The target is an RlpA-like protein from the fungus Ceraceosorus, containing a double-psi beta-barrel domain. The site comprises an exposed strand of the target and the loops around it, and the binder is a 90-residue minibinder. All structures and effects on binding described here come from computer modelling rather than measurement.

Target sequence: MRARDGNHHHHSHKKANNRIKTGAKITFYAVRPHHHSGEQLAKPSCGGSTPKDEDMIAAAPANSPAKCGDHVTIKHGSKEVTVKVIDTCEGCPKMGLDLSKGAFQKLATLDAGVIEGAQFWIN

Starting binder sequence: MSLAEEVRRNLGGGRLTVERRYGDLTLTFYIRLTPNEDDPRMYRLKLSVVVERGNYRETLVYRYIVPKDGLELVVRIVERARREVLAENQ

Predicted structure:
């Protein structure tokens, strides 16, 4: 039989859930819906209508594990927020998410500017 | 080179990133044009302006439909965004 199997087993520690991403950089963006006469607004990269800053939404970089339409939960300290990915983020690192102002404010004040070391997972 | 001139010269492939510093404020303009599936004469323009000062960072996202031959309109949109952001962050 496999020798030494029992040298680990006393109580079961579940392996770290590798679907949880750690070390995430969380930033926020503002939607600029206004336009001058003769200009037409375009929809977000993932489609849908023009969002508002209070919507629970995010932009993710093209190389993110989070893809268009995914619902993602972000945790920072004791705070959580769930957002839908609706757009791309050009300035984000791979493990970064750019949240609407409303979503970011569930995690920290806007004066924080950037959250480092957050966790997120795709639901 | 001015922001406008850089956009005119260098946006030809529909993707341009330009960084400019204004004192302690750094603006990075991400300019992306993609085909508009609803109207083949048009592009979708996404302009993301990343605003940084110290530890502060915010992205301002502008999304427009522009004509495929509308380079000067794109230049005007980018310059208008720059002016708005600078005015807001004085």
């Amino acid at each position: 039989m496999r020798a030494r199997d029992g040298n680990h087993h006393h109580h079961s520690h579940k392996k770290a859930n590798n679907r949880i991403k750690t070390g995430a950089k969380i930033t926020f963006y503002a939607v600029r819906p206004h336009h001058h006469s003769g200009e037409q607004l375009a929809k977000p990269s993932c489609g849908g209508s023009t969002p508002k800053d209070e919507d629970m939404i995010a932009a993710a970089p093209a190389n993110s594990p989070a893809k268009c339409g995914d619902h993602v939960t972000i945790k920072h300290g004791s705070k959580e927020v769930t957002v839908k990915v609706i757009d791309t983020c050009e300035g984000c690192p791979k493990m970064g998410l750019d949240l609407s102002k409303g979503a970011f404010q569930k995690l920290a004040t806007l004066d924080a500017g950037v959250i480092e070391g957050a966790q997120f997972w795709i639901n | 080179m001015s922001l406008a001139e850089e956009v005119r010269r260098n946006l030809g492939g529909g993707r341009l990133t330009v960084e400019r510093r204004y004192g302690d404020l750094t603006l990075t303009f991400y300019i992306r044009l993609t085909p508009n599936e609803d109207d083949p004469r048009m592009y979708r323009l996404k302009l993301s302006v990343v605003v940084e000062r110290g530890n502060y960072r915010e992205t301002l996202v502008y999304r427009y439909i522009v004509p495929k031959d509308g380079l000067e309109l794109v230049v005007r949109i980018v310059e208008r965004a720059r002016r708005e952001v600078l005015a807001e962050n004085q």

In the starting model, the binder's fourth strand pairs with the target backbone at Phe28, Ala30 and Arg32, then at Gln40 and Ala42. The binder's second and third strands face the target loop bearing Asp87 and Glu90, and its second helix lies near target Arg32 and Glu39. Edits are always to the binder. Each mutant is built on and compared with the working design, initially the starting sequence.

Mutant 1 carries Arg44→Glu, Arg57→Trp and Tyr64→Ala, and its predicted affinity is much lower. Trp57 still lies against target Thr27 and Val114 and removes a positive charge near target Lys25. However, Glu44 loses contact with target Ala42, and Ala64 cannot replace the ring that rested on target Glu39 and Leu41. Backbone bonds from binder residues 63 and 65 also disappear, suggesting that this end of the strand loosens. The mutant is discarded.

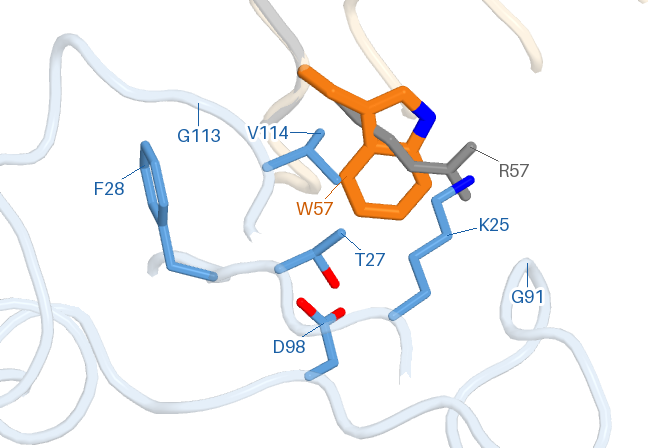
Arg57→Trp near target Lys25, Thr27 and Val114, with the old side chain gray, the new one orange and target residues blue. The close-ups each come from a single predicted structure, whose polar contacts are dashed; the description keeps to bonds found in a majority of the models.

Mutant 2, with Arg32→Lys, Lys46→Phe and Glu58→Trp, comes out far behind in the prediction. Binder Lys32 forms a salt bridge with target Glu90, but Phe46 gives up those to target Asp87 and Glu90, along with hydrogen bonds to target Thr88. Trp58 keeps contact with target Phe28 while losing the salt bridge to target Lys101. Aromatic rings seem poor replacements for these polar links, and no edit is kept.

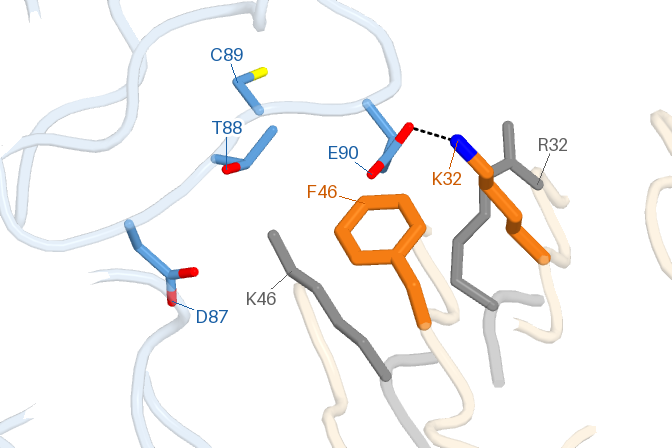
Lys46→Phe and Arg32→Lys beside target Asp87, Thr88 and Glu90.

In mutant 3, Tyr30→Leu, Tyr62→Val and Glu84→Met are predicted to diminish binding sharply. Leu30 no longer holds against target Glu90 and Gly91. Target Arg32 loses both the hydrogen bond from binder Tyr62 and the salt bridge from binder Glu84, and the contact that Met84 makes with target His34 apparently does not compensate. The starting design stays.

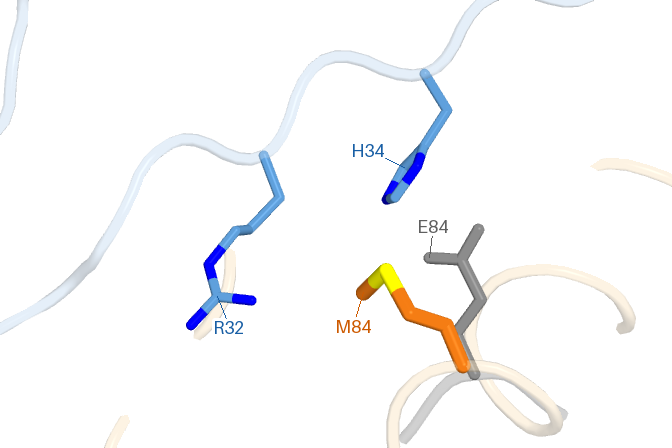
Glu84→Met with target Arg32 and His34.

Mutant 4 combines Tyr30→Phe, Thr34→Glu and Leu60→Gln, leaving predicted affinity essentially unchanged. Phe30 preserves the contacts with target Glu90 and Gly91, suggesting that the ring matters more than the hydroxyl. Gln60 gains a hydrogen bond to target Arg32 as binder Tyr62 loses its own, and residue 34 makes no lasting contact in either form. The edits are not adopted.

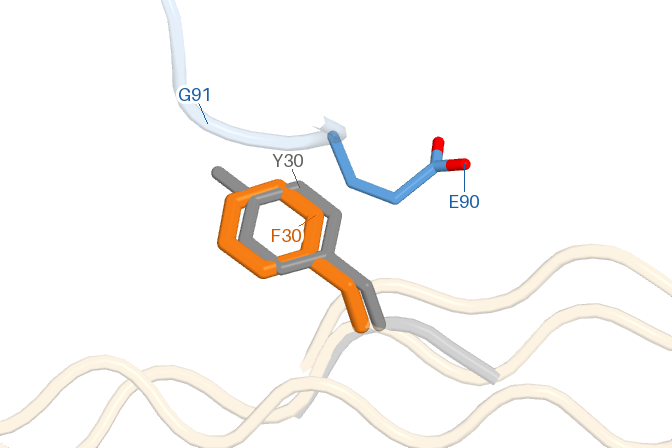
Tyr30→Phe beside target Glu90 and Gly91.

Mutant 5 introduces Glu6→Ala, Lys46→Gln and Ile65→Leu, and comes out ahead in the prediction. The contacts do not explain why. Residue 6, in the first helix, has no regular partner on the target, and Leu65 reproduces the contacts of isoleucine with target Gln40 and Ala42. Gln46 keeps a hydrogen bond to the backbone of target Thr88 but loses the salt bridges, which therefore appear dispensable here. All three edits enter the working design.

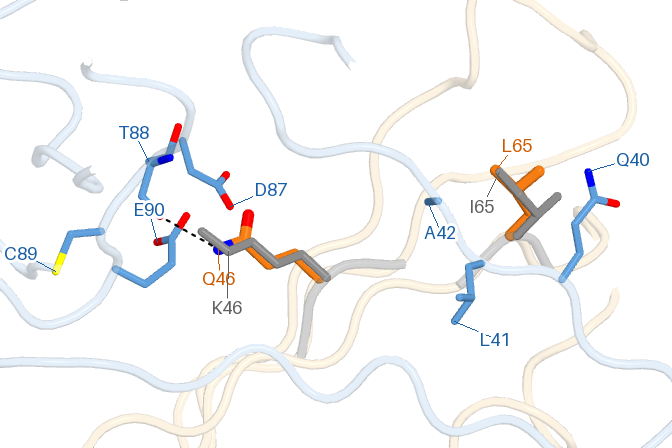
Lys46→Gln and Ile65→Leu with target Gln40, Ala42, Asp87, Thr88 and Glu90.

The edits in mutant 6, Gln46→Tyr, Thr59→His and Leu65→Arg, are expected to hurt badly. Thr59 had paired with the backbone of target Phe28 and Ala30 and nestled against target Tyr29, whereas the bulkier His59 only grazes the target. Tyr46 exchanges the hydrogen bond to target Thr88 for contact with target Glu90, while Arg65 adds a hydrogen bond to target Gln40. Broken strand pairing is a plausible cause, and the mutant is dropped.

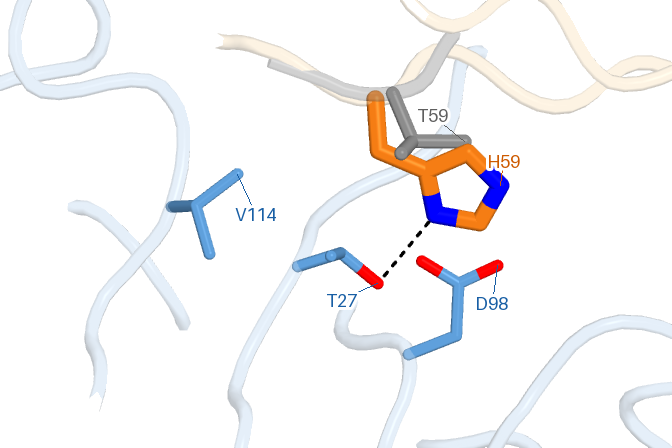
Thr59→His near target Thr27, Asp98 and Val114, with the old binder superimposed on the new pose.

Predicted affinity is far lower for mutant 7, which has Tyr30→Arg, Glu58→Asp and Arg63→Lys. Arg30 merely brushes target Gly91, and the shorter Asp58 no longer bridges to target Lys101. Lys63 retains the salt bridge to target Asp87 but loses the backbone bond to target Ala42 and the contacts with Ala42 and Pro44. Conserving charge at 58 and 63 does not conserve their interactions, and the working design stands.

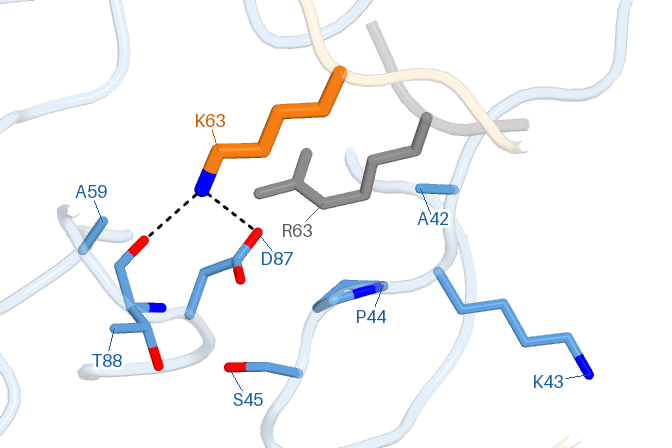
Arg63→Lys among target Ala42, Pro44 and Asp87.

Mutant 8 makes the edits Tyr30→Phe, Asp38→Asn and Arg63→Trp, and falls behind in the prediction. Trp63 touches more of the target, including Val31 and Pro51, but its link to target Asp87 becomes a neutral hydrogen bond. Asn38, in a binder loop, loses the salt bridge to target Lys43. Since Phe30 appeared harmless in mutant 4, the lost charge pairs are the likelier cause. These edits are set aside.

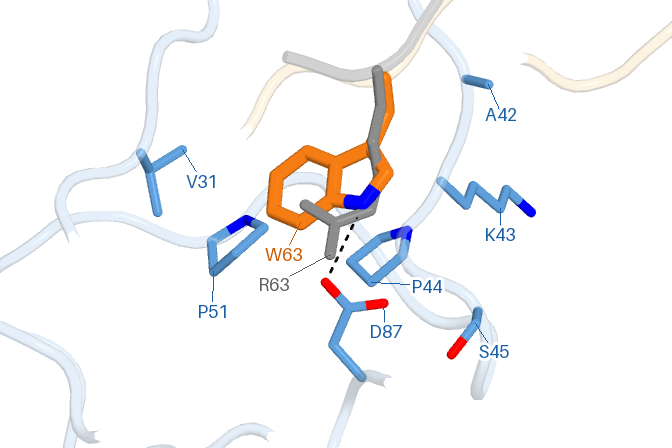
Arg63→Trp with target Val31, Pro44, Pro51 and Asp87.

Mutant 9, bearing Tyr62→Arg, Arg80→Val and Glu84→Arg, is predicted to bind far more weakly and is rejected. The model cannot place it reliably, so only the old contacts are informative. Binder Tyr62 and Glu84 both engaged target Arg32, and arginines in their place would probably repel it. Valine at 80 also cannot supply the former salt bridge to target Glu39 or hydrogen bond to target His36.

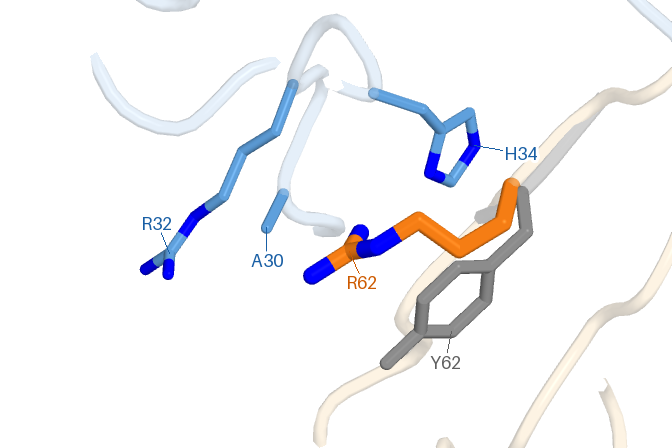
Tyr62→Arg near target Ala30, Arg32 and His34.

In mutant 10, Glu58→Val, Tyr64→Asn and Leu73→Ile are expected to hurt considerably. Val58 stays against target Phe28 but cannot pair with target Lys101. Tyr64 had covered target His35, Glu39 and Leu41 and hydrogen-bonded to the backbone of His34, whereas the small Asn64 only skims this loop. Ile73 loses a marginal contact with target Glu39. As in mutant 1, shrinking residue 64 accompanies a large predicted loss, and nothing is retained.

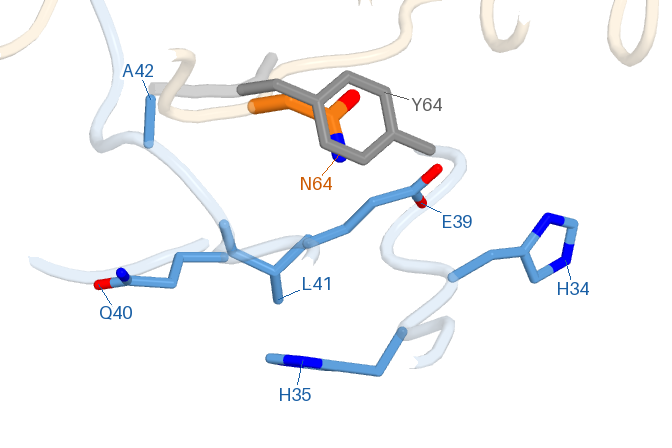
Tyr64→Asn beside target His34, His35, Glu39 and Leu41.

Mutant 11 contains Arg44→Tyr, Leu60→Tyr and Ile77→Val, and comes out far behind in the prediction. No dependable bound arrangement emerges. The original residues contacted target Ala42, target Arg32 and, faintly, target Glu39, respectively. The new rings may crowd the interface, but this remains conjecture. The working design is unchanged.

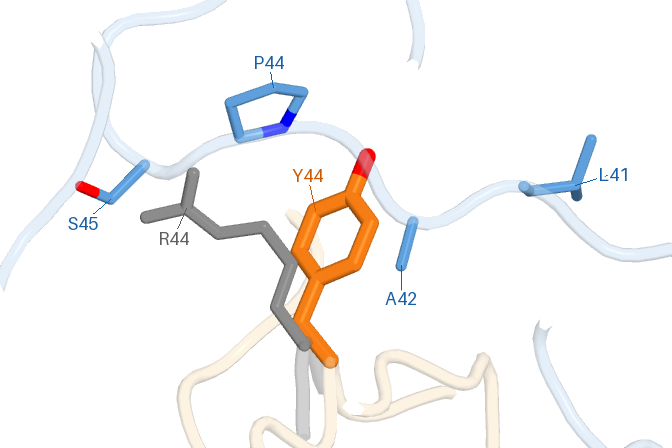
Arg44→Tyr near target Leu41, Ala42, Pro44 and Ser45.

For mutant 12, Leu16→Val, Leu60→Gln and Val61→Met are predicted to boost binding. Gln60 again takes over from binder Tyr62 in hydrogen bonding to target Arg32. Met61 preserves the backbone pairing with target Ala30 and Arg32 and the contact with target Tyr29, while Val16, in the first strand, has no lasting target contact. Gln60 brought no evident gain in mutant 4, so the longer, flexible methionine may contribute, although no mutant isolates it. This becomes the working design.

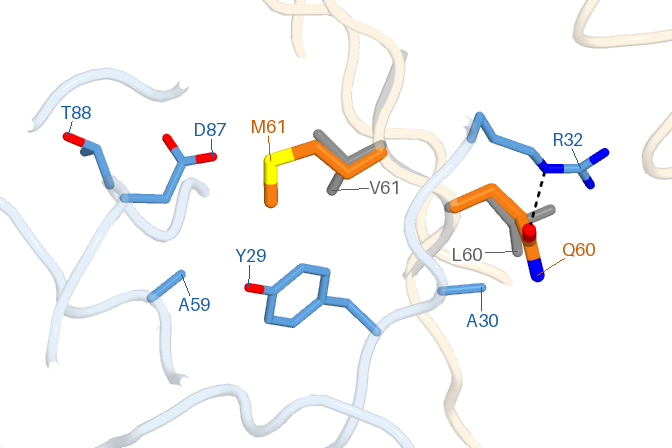
Val61→Met and Leu60→Gln with target Tyr29, Ala30, Arg32 and Ala59.

With Arg32→Met, Leu65→Lys and Arg80→Glu, mutant 13 has much lower predicted affinity. Binder Met32 loses the salt bridge to target Glu90, and Glu80 loses the one to target Glu39, which Lys65 takes up. The backbone pairing also slips by one residue, with binder position 65 moving from target Gln40 to Glu39 and position 63 from target Ala42 to Leu41. This altered register may be costly, and the mutant is discarded.

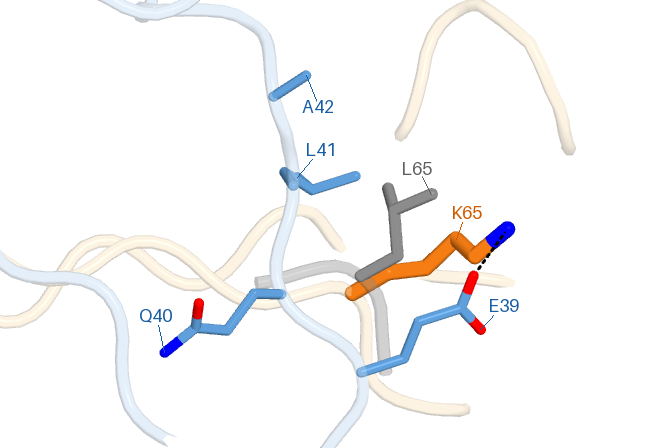
Leu65→Lys alongside target Glu39, Gln40, Leu41 and Ala42.

Mutant 14 has Gln46→Glu, Arg63→Lys and Leu65→Met, a combination expected to hurt. Glu46 loses the hydrogen bond to target Thr88 and brings a negative charge close to target Asp87. Lys63 keeps its salt bridge to that aspartate but lets go of target Lys43 and Pro44, while Met65 behaves like leucine. Repulsion and the reduced reach of lysine could both contribute. None of the edits is carried forward.

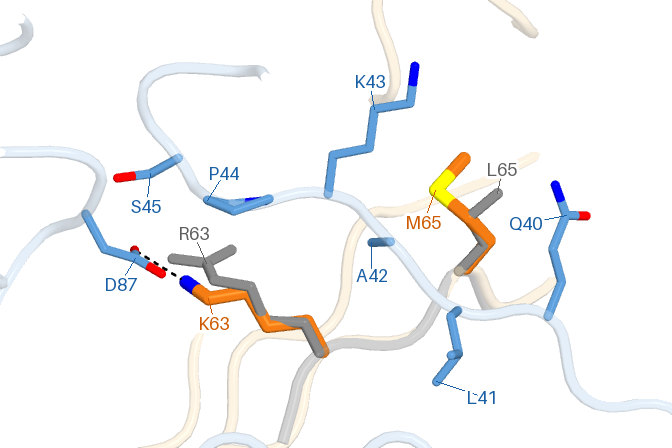
Arg63→Lys and Leu65→Met with target Gln40, Ala42, Pro44 and Asp87.

Mutant 15 carries Gln46→Lys, Ser48→Asp and Leu73→Arg, and its predicted affinity is higher. The restored Lys46 hydrogen-bonds to target Thr88 and forms a salt bridge with target Glu90. Arg73, on the second helix, turns a faint contact with target Glu39 into a salt bridge, and Asp48 comes lightly against target residues 88 to 90. The added charge pairs are a possible explanation, though lysine was not needed in mutant 5. All three edits are adopted.

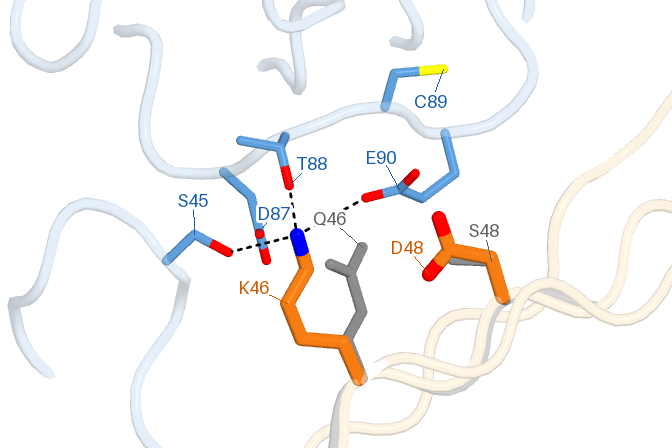
Gln46→Lys and Ser48→Asp beside target Asp87, Thr88, Cys89 and Glu90.

Thr59→Glu, Gln60→Glu and Leu65→Asp, in mutant 16, are predicted to diminish binding greatly. The model finds no trustworthy placement for this binder. Thr59 had hydrogen-bonded to target Asp98, which glutamate would likely repel, and Asp65 replaces a nonpolar side chain that lay against target Gln40 and Ala42. Glu60 could in principle suit target Arg32, but its effect cannot be separated. The mutant is rejected.

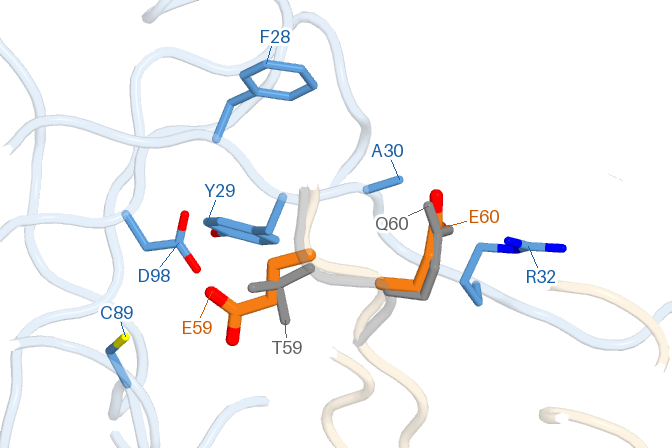
Thr59→Glu and Gln60→Glu near target Tyr29, Arg32 and Asp98, with the mutant superimposed on the earlier design's pose.

Mutant 17, with Arg44→Glu, Thr59→Ile and Tyr64→Asn, trails by a wide margin in the prediction. Ile59 is branched like threonine but has no hydroxyl for target Asp98, and binder residues 59 and 61 both lose their backbone bonds to target Ala30. Glu44 gives up hydrogen bonds to the backbone of target Lys43 and Pro44, and Asn64 again makes only glancing contact. Both ends of the paired strand appear weakened, and the working design stays.

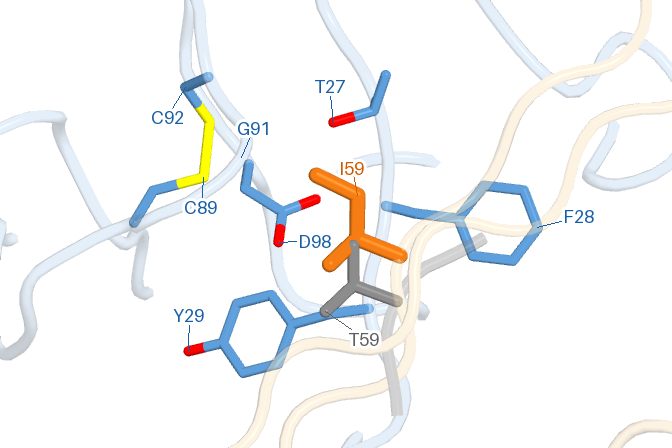
Thr59→Ile among target Phe28, Tyr29 and Asp98.

Mutant 18 introduces Asn36→Asp, Arg73→Leu and Val85→Ile, with no appreciable change in predicted binding. Loop residue 36 remains without a steady partner, and residue 85 still just grazes target Arg32. Leu73 removes a salt bridge to target Glu39, while binder Asp48 gains a hydrogen bond to the backbone of target Glu90. Arg73 thus seems nonessential and may not explain the predicted gain in mutant 15. The edits are not kept.

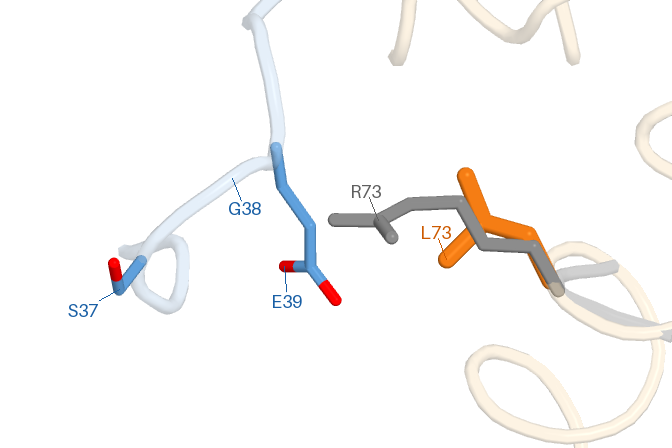
Arg73→Leu near target Ser37, Gly38 and Glu39.

Mutant 19 combines Arg57→Ser, Met61→Asn and Arg63→Trp, which are expected to hurt severely. Ser57 loses the hydrogen bonds to target Thr27 and the backbone of target Gly91. Asn61 maintains strand pairing but puts a polar group against target Tyr29 and no longer reaches target Ala59. Trp63 again trades the salt bridge to target Asp87 for a hydrogen bond and broader contact, which seems insufficient compensation. The mutant is dropped.

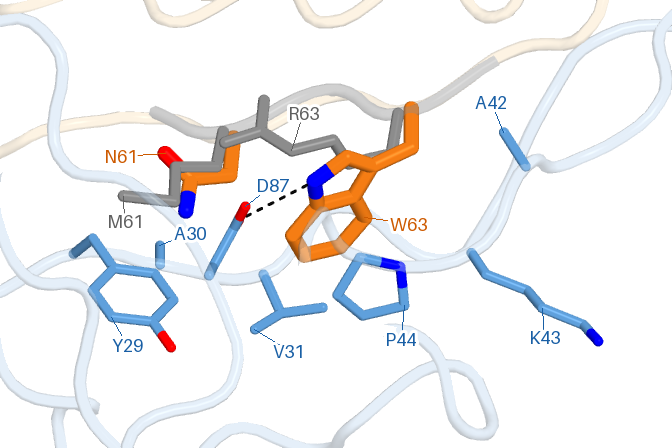
Arg63→Trp and Met61→Asn with target Tyr29, Val31, Pro44 and Asp87.

The best design overall is mutant 15, which has a confidently modelled interface and much higher predicted affinity than the start. It retains Glu6→Ala, Leu16→Val, Ser48→Asp, Leu60→Gln, Val61→Met, Ile65→Leu and Leu73→Arg, with position 46 back at lysine.

Final binder sequence: MSLAEAVRRNLGGGRVTVERRYGDLTLTFYIRLTPNEDDPRMYRLKLDVVVERGNYRETQMYRYLVPKDGLERVVRIVERARREVLAENQ

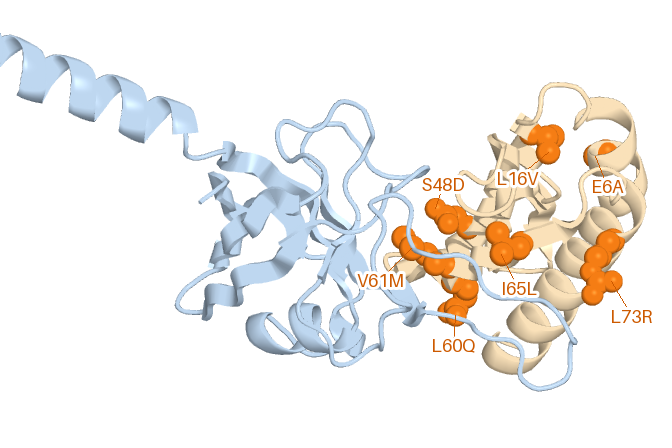
The final complex, with the target pale blue, the binder pale orange and side chains that differ from the start as orange spheres.

Because every mutant carries several edits, preferences at single positions are inferences. The predictions chiefly favor a binder strand, residues 59 to 65, that stays in register with target Phe28, Ala30, Arg32, Gln40 and Ala42. Along it they favor a small hydroxyl-bearing threonine at 59 beside target Asp98, a nonpolar residue such as methionine at 61 against target Tyr29, arginine at 63 toward target Asp87, a large tyrosine ring at 64 over target Leu41, and an aliphatic residue such as leucine at 65.

Around this core, the predictions favor complementary partners for the target's charges. Binder Arg32 and Lys46 face target Glu90, although glutamine also serves at 46, and an aromatic ring at binder position 30 covers target Glu90 and Gly91. Binder Arg80 meets target Glu39, and binder Glu58 reaches target Lys101. Target Arg32 is met by binder Gln60, Tyr62, Glu84 and Glu88. The predictions disfavor replacing Thr59 or Arg63, shrinking Tyr64, placing a charge at 65 or an aromatic ring at 46, and introducing acids near target Asp87 or Asp98 or bases near target Arg32.